# Editing a nanobody against the type III secretion chaperone SycN

Target, SycN from Hyphomicrobiales (possibly one domain of it): MAEFAAGAQMVVDAFAASLGLPSKPARDGSYSFAFRQSGVLTLTPGSDGRALISLARKPARPDRTAELKALAAARRDPTTNRFLHAGLATDGSLVFTIGLEAGAFDVPTLDACFHQLVAVHASVA

Starting nanobody, numbered sequentially along the chain: QVQLVESGGALVQPGGSLRLSCAASGFTSSLQTARWYRQAPGKEREWVAGMSVKYNVESYEDSVKGRFTISRDDARNTVYLQMNSLKPEDTAVYYCNVLQGGDYWGQGTQVTVSS

In silico complex, binder last:
């Protein structure tokens, strides 16, 4: 199983503190942060210093229009050259995910990604 | 210097409500984050709720979701914890925590829920 290296764990701790949350890894090495309104943000360790940052929101009711907009929203950000992935979880949540390359795991990058994920969720709602 | 002072703790009956306050002084800018922790007798301190102005988010520990609400009054530099539908399990000393230019803690305020 992948795990965040000690330096990356320090980045997660600092990011969680900026969100007003404690940081505690799950058994699989990921970190999840549940918000009242914004959904569940997940940081998942990958191999070779890579990581995923995902934001999941569960709609009050199934919304086919939002699901179709979510699929259409998947694209490469020309500014960062990172791809925004879209998915539908088994519980009906819409999930957007950004992959982070080795060396990109720092608080400013997580901040920018979180804002992007919040914005894309708002755009399909 | 930097100081956090909690207030509002009391003895209440189950089902009652309380509003805790955390007054901040000595910070050079308004609070951007705040967290509430609690510690019951014989237990470790546990996180209860948190907020961030920057990200416009708030979060709650599972056992208090729907009952507790964290909020901020920027003009007074004060953070609140509104606690409704209180249960005996909520009995604890409640602490305000701010991580802003340092890791700061208040002295705590006692909440006791008992019939």
């Amino acid at each position: 199983m992948a795990e965040f290296a000690a330096g990356a764990q320090m980045v997660v701790d600092a990011f969680a503190a900026s969100l007003g949350l404690p940081s505690k890894p799950a058994r699989d090495g990921s970190y999840s942060f549940a918000f009242r309104q914004s959904g569940v943000l997940t940081l998942t360790p990958g191999s070779d210093g890579r990581a995923l940052i995902s934001l999941a929101r569960k709609p009050a009711r199934p919304d086919r229009t939002a699901e179709l907009k979510a699929l259409a929203a998947a694209r490469r950000d020309p500014t960062t050259n990172r791809f925004l992935h879209a998915g539908l979880a088994t519980d009906g949540s819409l999930v957007f995910t950004i992959g982070l390359e080795a060396g990109a795991f720092d608080v400013p990058t997580l901040d920018a990604c979180f804002h992007q994920l919040v914005a894309v969720h708002a755009s399909v709602a | 210097q930097v100081q956090l002072v909690e207030s509002g703790g009391a003895l209440v009956q189950p089902g009652g409500s309380l509003r805790l306050s955390c007054a901040a002084s000595g910070f050079t800018s308004s609070l951007q984050t705040a967290r509430w922790y609690r510690q019951a007798p014989g237990k470790e301190r546990e996180w209860v709720a948190g907020m961030s102005v920057k990200y416009n988010v708030e979060s709650y520990e599972d056992s208090v979701k729907g009952r507790f609400t964290i909020s901020r009054d920027d003009a007074r530099n004060t953070v609140y914890l509104q606690m409704n539908s209180l249960k005996p399990e909520d009995t604890a000393v409640y602490y305000c925590n701010v991580l802003q230019g340092g890791d700061y803690w208040g002295q705590g305020t006692q909440v006791t829920v008992s019939s």

All structures and binding effects described here were predicted by computation, not measured in a laboratory.

## 1. Tyrosine 55 to lysine

The first candidate changed the binder's tyrosine 55 to lysine and was predicted to fall far short of the template, the best design so far. Tyr55, in CDR2, had packed against the target's Phe15, Ser18, Leu19, Asp111, Phe114 and His115 and hydrogen-bonded to Asp111. With lysine, no reliable binding geometry emerged. Although lysine can pair with aspartate, its flexible chain was probably a poor substitute for a ring among these residues.

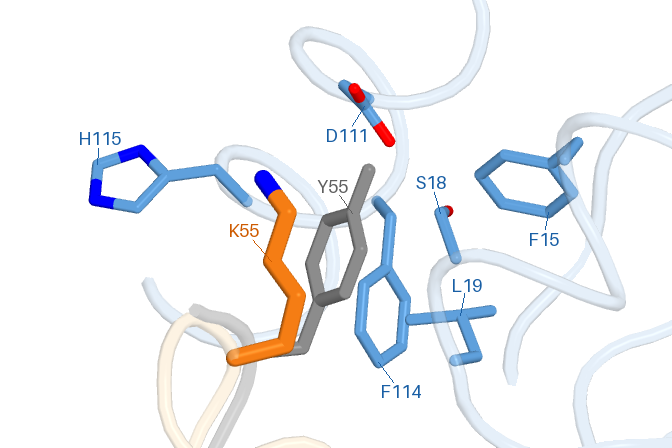
Tyrosine 55 (old side chain, gray) to lysine (new, orange), with target residues in blue, including Leu19, Asp111 and Phe114. Dashes in these pictures mark polar contacts in a single prediction; only those that persist from model to model count as bonds in the text.

## 2. Tyrosine 55 to glycine

A change was made to the binder: tyrosine 55 to glycine. The predicted outcome for binding was a steep decline, and the nanobody could not be placed with confidence. Glycine has no side chain to supply either the packing or the hydrogen bond, and it may also have loosened the loop.

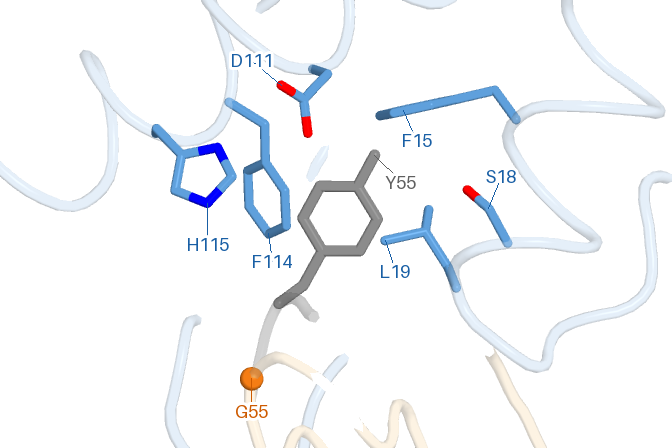
Tyrosine 55 to glycine, overlaid on the template's pose near target Leu19, Asp111 and Phe114.

## 3. Serine 30 to proline

It seemed that serine 30 to proline, when placed in the template, was favorable to predicted binding. Neither residue at this CDR1 position touched the target consistently. Elsewhere, the binder's Thr33 gained a hydrogen bond to the backbone of target Ser18, while its Arg35 lost one to the backbone of target Leu21. That exchange did not clearly explain the gain, though proline may have steadied the loop by restricting its backbone. Pro30 was carried forward.

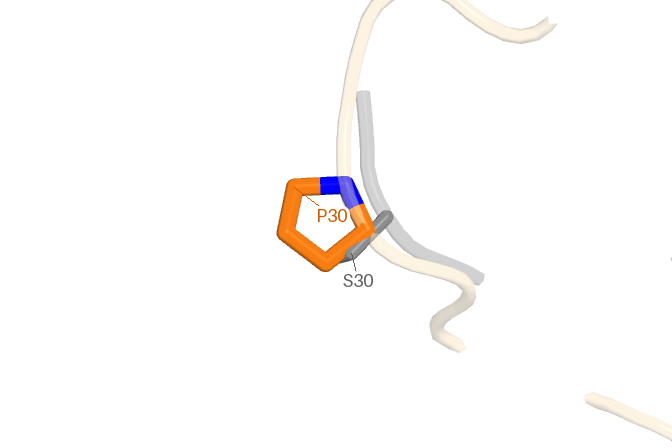
Serine 30 to proline, with no target residue close enough to be drawn.

## 4. Tyrosine 55 to glutamate

With tyrosine 55 changed to glutamate, the candidate was predicted to underperform the template by a wide margin. Its position on the target was uncertain. The edit removed the ring and would have put a negative charge near the target's Asp111, probably adding repulsion to the loss of packing.

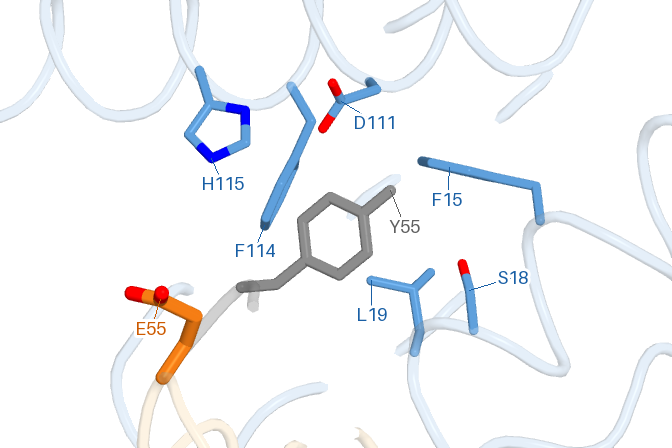
Tyrosine 55 to glutamate, overlaid on the template's pose near target Asp111, Phe114 and His115.

## 5. Tyrosine 55 to isoleucine

The next edit was tyrosine 55 to isoleucine. The computed result was a large decline in binding, again without a dependable pose. Hydrophobicity alone appeared insufficient beside the target's Leu19 and Phe114: isoleucine is branched rather than flat, and its side chain cannot hydrogen-bond to Asp111.

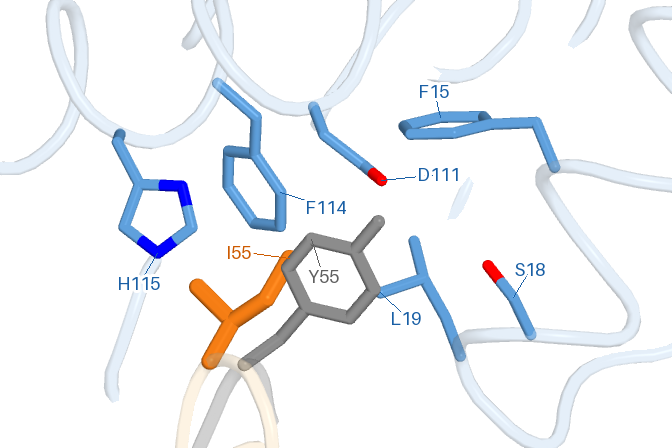
Tyrosine 55 to isoleucine, with target Leu19, Asp111 and Phe114.

## 6. Glutamate 58 to aspartate

Glutamate 58 to aspartate, introduced into CDR2, appeared favorable to modelled binding. Both residues packed against the target's Arg36, formed a salt bridge with it and shared a backbone-to-backbone hydrogen bond with it. The shorter aspartate may have held this charge pair with less flexibility. The contacts themselves did not account for the gain, since the binder also lost the hydrogen bond from Thr33 to target Ser18 and the packing of Leu99 against target Ala17. Asp58 joined the template.

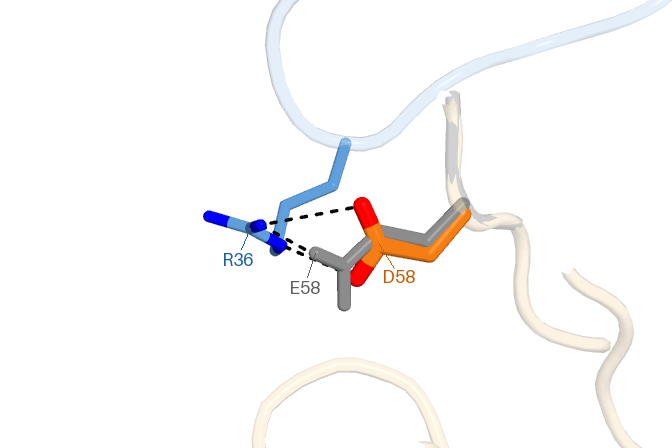
Glutamate 58 to aspartate, beside target Arg36.

## 7. Serine 52 to asparagine

The candidate carrying serine 52 to asparagine was predicted to stand far below the template. Like serine, asparagine at this CDR2 position hydrogen-bonded to the backbone of target Ser18 and packed against Leu19.

The differences lay elsewhere. The binder's Tyr55 lost its packing with Ser18 and Asp111, and its Trp47 lost Leu21. New contacts joined the binder's Arg35, Tyr55 and Val57 to the target's Ala17, Phe35 and Leu21, respectively. The larger asparagine may have shifted the loop and unseated the nearby tyrosine.

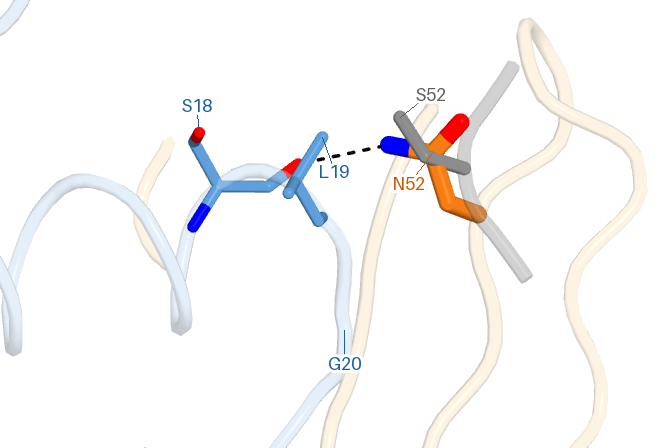
Serine 52 to asparagine, with target Ser18, Leu19 and Gly20.

## 8. Tyrosine 55 to histidine

The binder received the edit tyrosine 55 to histidine. The predicted outcome was an improvement in binding. Histidine kept the hydrogen bond to target Asp111 and the packing against Leu19 and Phe114, while giving up packing with Ser18, Asp111 and His115. Unlike the earlier replacements, it offered both a flat ring and a hydrogen-bond donor. That suggested why it was tolerated, although the contacts did not show why it surpassed tyrosine. His55 was kept.

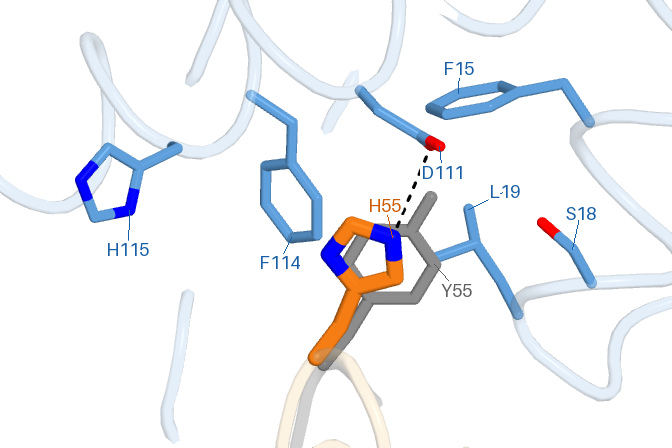
Tyrosine 55 to histidine, with target Leu19, Asp111, Phe114 and His115.

## 9. Serine 52 to asparagine, with His55

Serine 52 to asparagine, when placed in the new template, seemed inconsequential for predicted binding. The hydrogen bond to the target's Ser18 backbone and the packing against Leu19 were preserved. This candidate differed from candidate 7 only at position 55, so the smaller histidine may have left room for asparagine that tyrosine had not. The template retained Ser52.

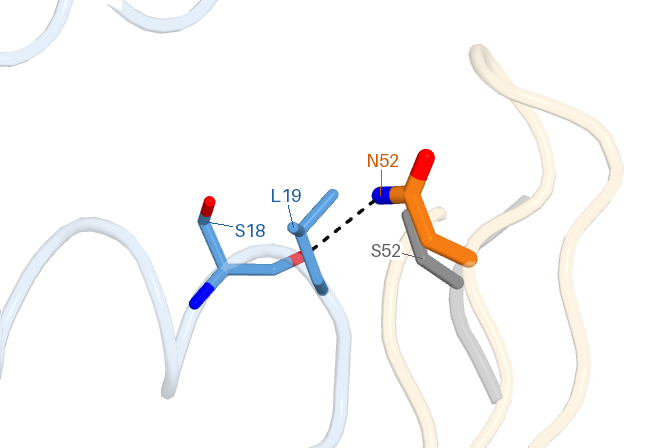
Serine 52 to asparagine, with target Ser18 and Leu19.

## 10. Glycine 50 to asparagine

Changing glycine 50 to asparagine gave a candidate expected to bind far less well than the template. Gly50, in CDR2, had only grazed the target's Gly20, and its replacement left no trustworthy arrangement of the complex. The glycine's value probably lay in the space it left for the target's loop to approach.

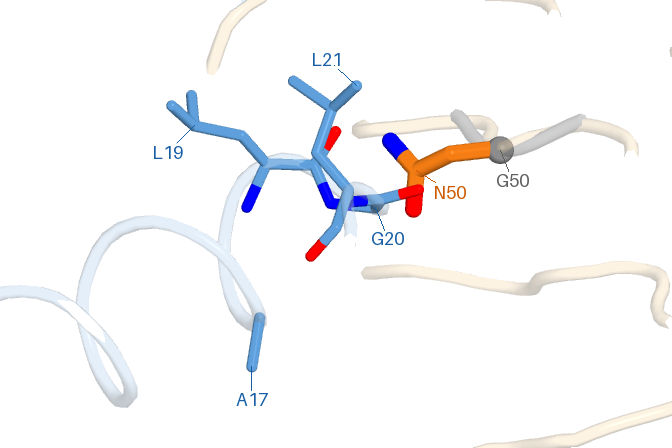
Glycine 50 to asparagine, overlaid on the template's pose near target Leu19, Gly20 and Leu21.

## 11. Histidine 55 to leucine

The edit in this candidate was histidine 55 to leucine. The modelled outcome for binding was a sharp decline. Leucine still packed against the target's Leu19 and Phe114 and also reached His115, but the hydrogen bond to Asp111 disappeared. As with isoleucine, nonpolar bulk apparently could not replace a ring bearing a donor.

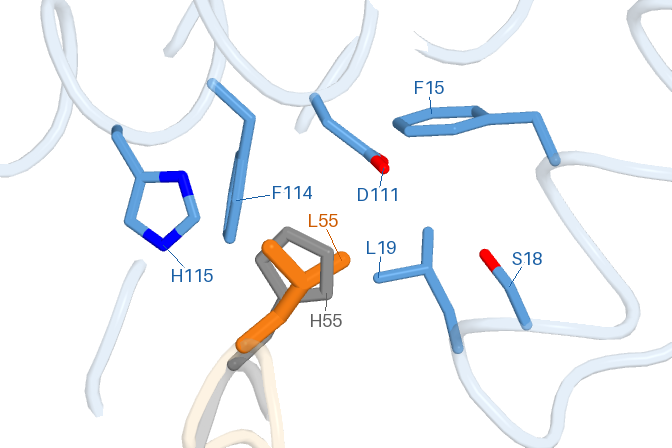
Histidine 55 to leucine, with target Leu19, Asp111, Phe114 and His115.

## 12. Alanine 34 to leucine and serine 52 to asparagine

Together, alanine 34 to leucine and serine 52 to asparagine appeared favorable to predicted binding. The binder's Ala34, in CDR1, had only brushed target Gly20, and leucine made no lasting target contact. Asn52 maintained serine's contacts with target Ser18 and Leu19.

Because Asn52 alone had been neutral in this template, the gain pointed to Leu34, either by itself or in combination with Asn52. The contacts did not explain it, but leucine may have improved packing within the nanobody. Both edits entered the template.

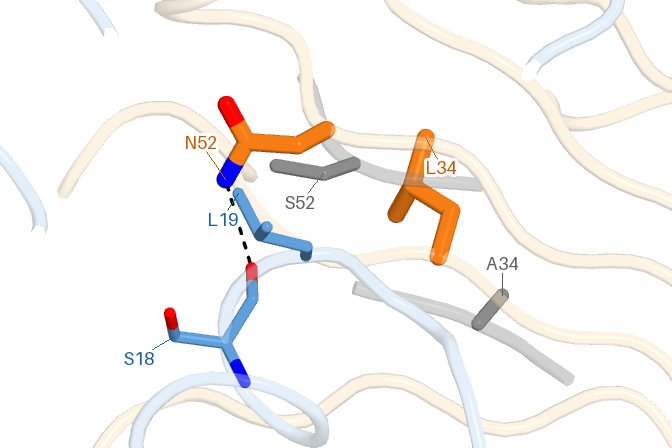
Alanine 34 to leucine and serine 52 to asparagine, with target Ser18 and Leu19.

## 13. Glycine 50 to tryptophan

With glycine 50 changed to tryptophan, the candidate was predicted to trail the template badly. Glycine's faint contact with target Gly20 gave way to a complex with no well-defined pose. Since the much smaller asparagine had also fared poorly, crowding against the target's loop was a likely cause.

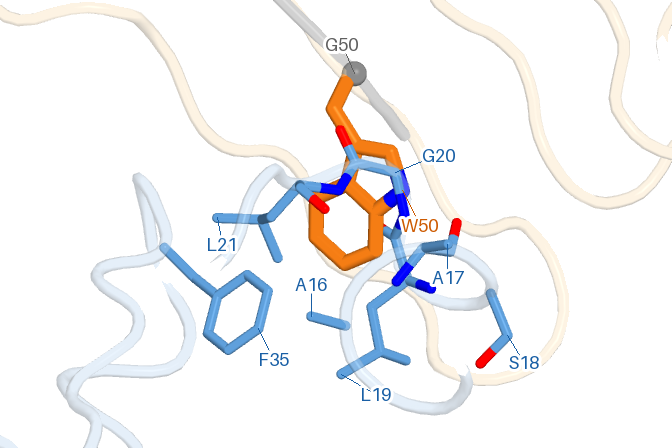
Glycine 50 to tryptophan, overlaid on the template's pose near target Leu19, Gly20, Leu21 and Phe35.

## 14. Threonine 33 to aspartate

A change was made in CDR1: threonine 33 to aspartate. Predicted binding declined greatly, and the binder's placement became unreliable. In this template, Thr33 packed against the target's helical Ser18 and hydrogen-bonded to its backbone. Aspartate lacks threonine's methyl group and hydroxyl donor, and its charge would probably have been unwelcome near the backbone oxygens at a helix end.

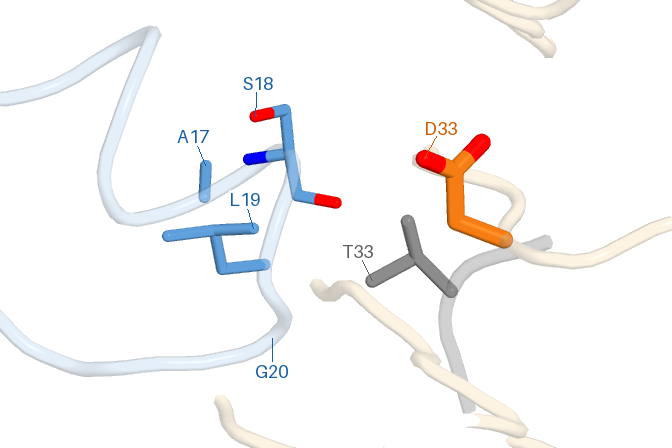
Threonine 33 to aspartate, with target Ala17, Ser18, Leu19 and Gly20.

## 15. Valine 57 to alanine and serine 59 to glycine

The CDR2 edits valine 57 to alanine and serine 59 to glycine seemed, as a pair, strongly unfavorable to computed binding. Ala57 still met the target's Phe35 and Phe114, though with a smaller side chain. Ser59 had packed against target Leu21 and Phe35, whereas glycine only skimmed these and target Ala34. Shrinking both residues probably left this hydrophobic patch poorly covered, but their separate effects were unknown.

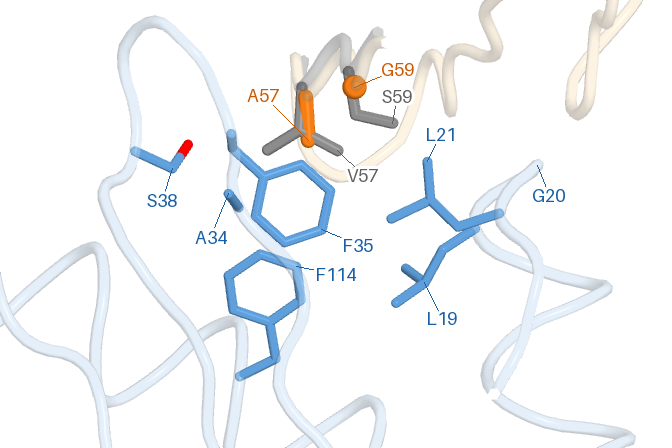
Valine 57 to alanine and serine 59 to glycine, with target Leu21, Phe35 and Phe114.

## 16. Glycine 50 to asparagine and serine 59 to valine

The candidate combining glycine 50 to asparagine with serine 59 to valine was predicted to underperform the template severely. No convincing pose remained to preserve Gly50's light touch on target Gly20 or Ser59's packing against Leu21 and Phe35. Asn50 alone had been similarly damaging in an earlier template and could have accounted for the decline, so valine could not be judged separately.

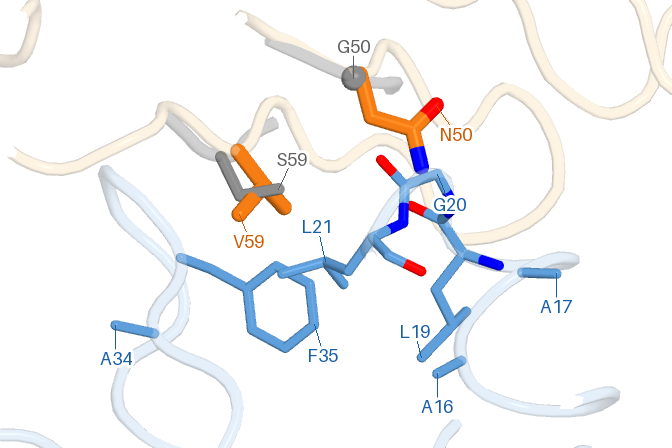
Glycine 50 to asparagine and serine 59 to valine, overlaid on the template's pose near target Gly20, Leu21 and Phe35.

## What the predictions favored against SycN

The best design was candidate 12: QVQLVESGGALVQPGGSLRLSCAASGFTSPLQTLRWYRQAPGKEREWVAGMNVKHNVDSYEDSVKGRFTISRDDARNTVYLQMNSLKPEDTAVYYCNVLQGGDYWGQGTQVTVSS

It carried Pro30, Leu34, Asn52, His55 and Asp58. Its interface was modelled with confidence, and its predicted binding was far better than that of the starting nanobody.

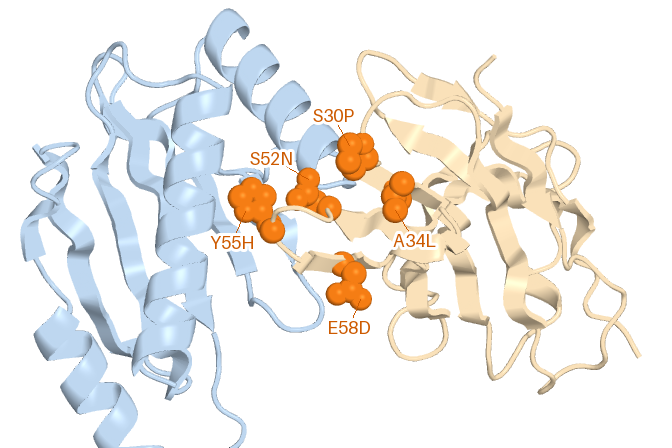
The final complex, with the target in pale blue, the binder in pale orange and the side chains that differ from the start as orange spheres.

CDR2 carried most of the interface. At binder position 55, the predictions favored a flat ring able to hydrogen-bond to target Asp111 while packing against Leu19 and Phe114, with histidine ahead of tyrosine. Position 58 suited an acid opposite target Arg36, preferably aspartate. Thr33 and Asn52 provided neutral hydrogen bonds to the target's Ser18 backbone, while Val57 and Ser59 covered the patch formed by Leu21, Phe35 and Phe114. Outside the direct contacts, the predictions favored Pro30 and, alongside Asn52, Leu34.

Several supporting contacts were never edited. The binder's Lys54 formed a salt bridge with target Asp111, its Trp47 and Arg35 lay against the loop from Gly20 to Pro22, and its Tyr60 and Leu99 packed against target Arg36 and Ala17, respectively.

The predictions argued against replacing Gly50 with a bulkier residue, putting aspartate at position 33, pairing Asn52 with Tyr55, or shrinking positions 57 and 59 together. At position 55, they disfavored every residue tried that lacked an aromatic ring.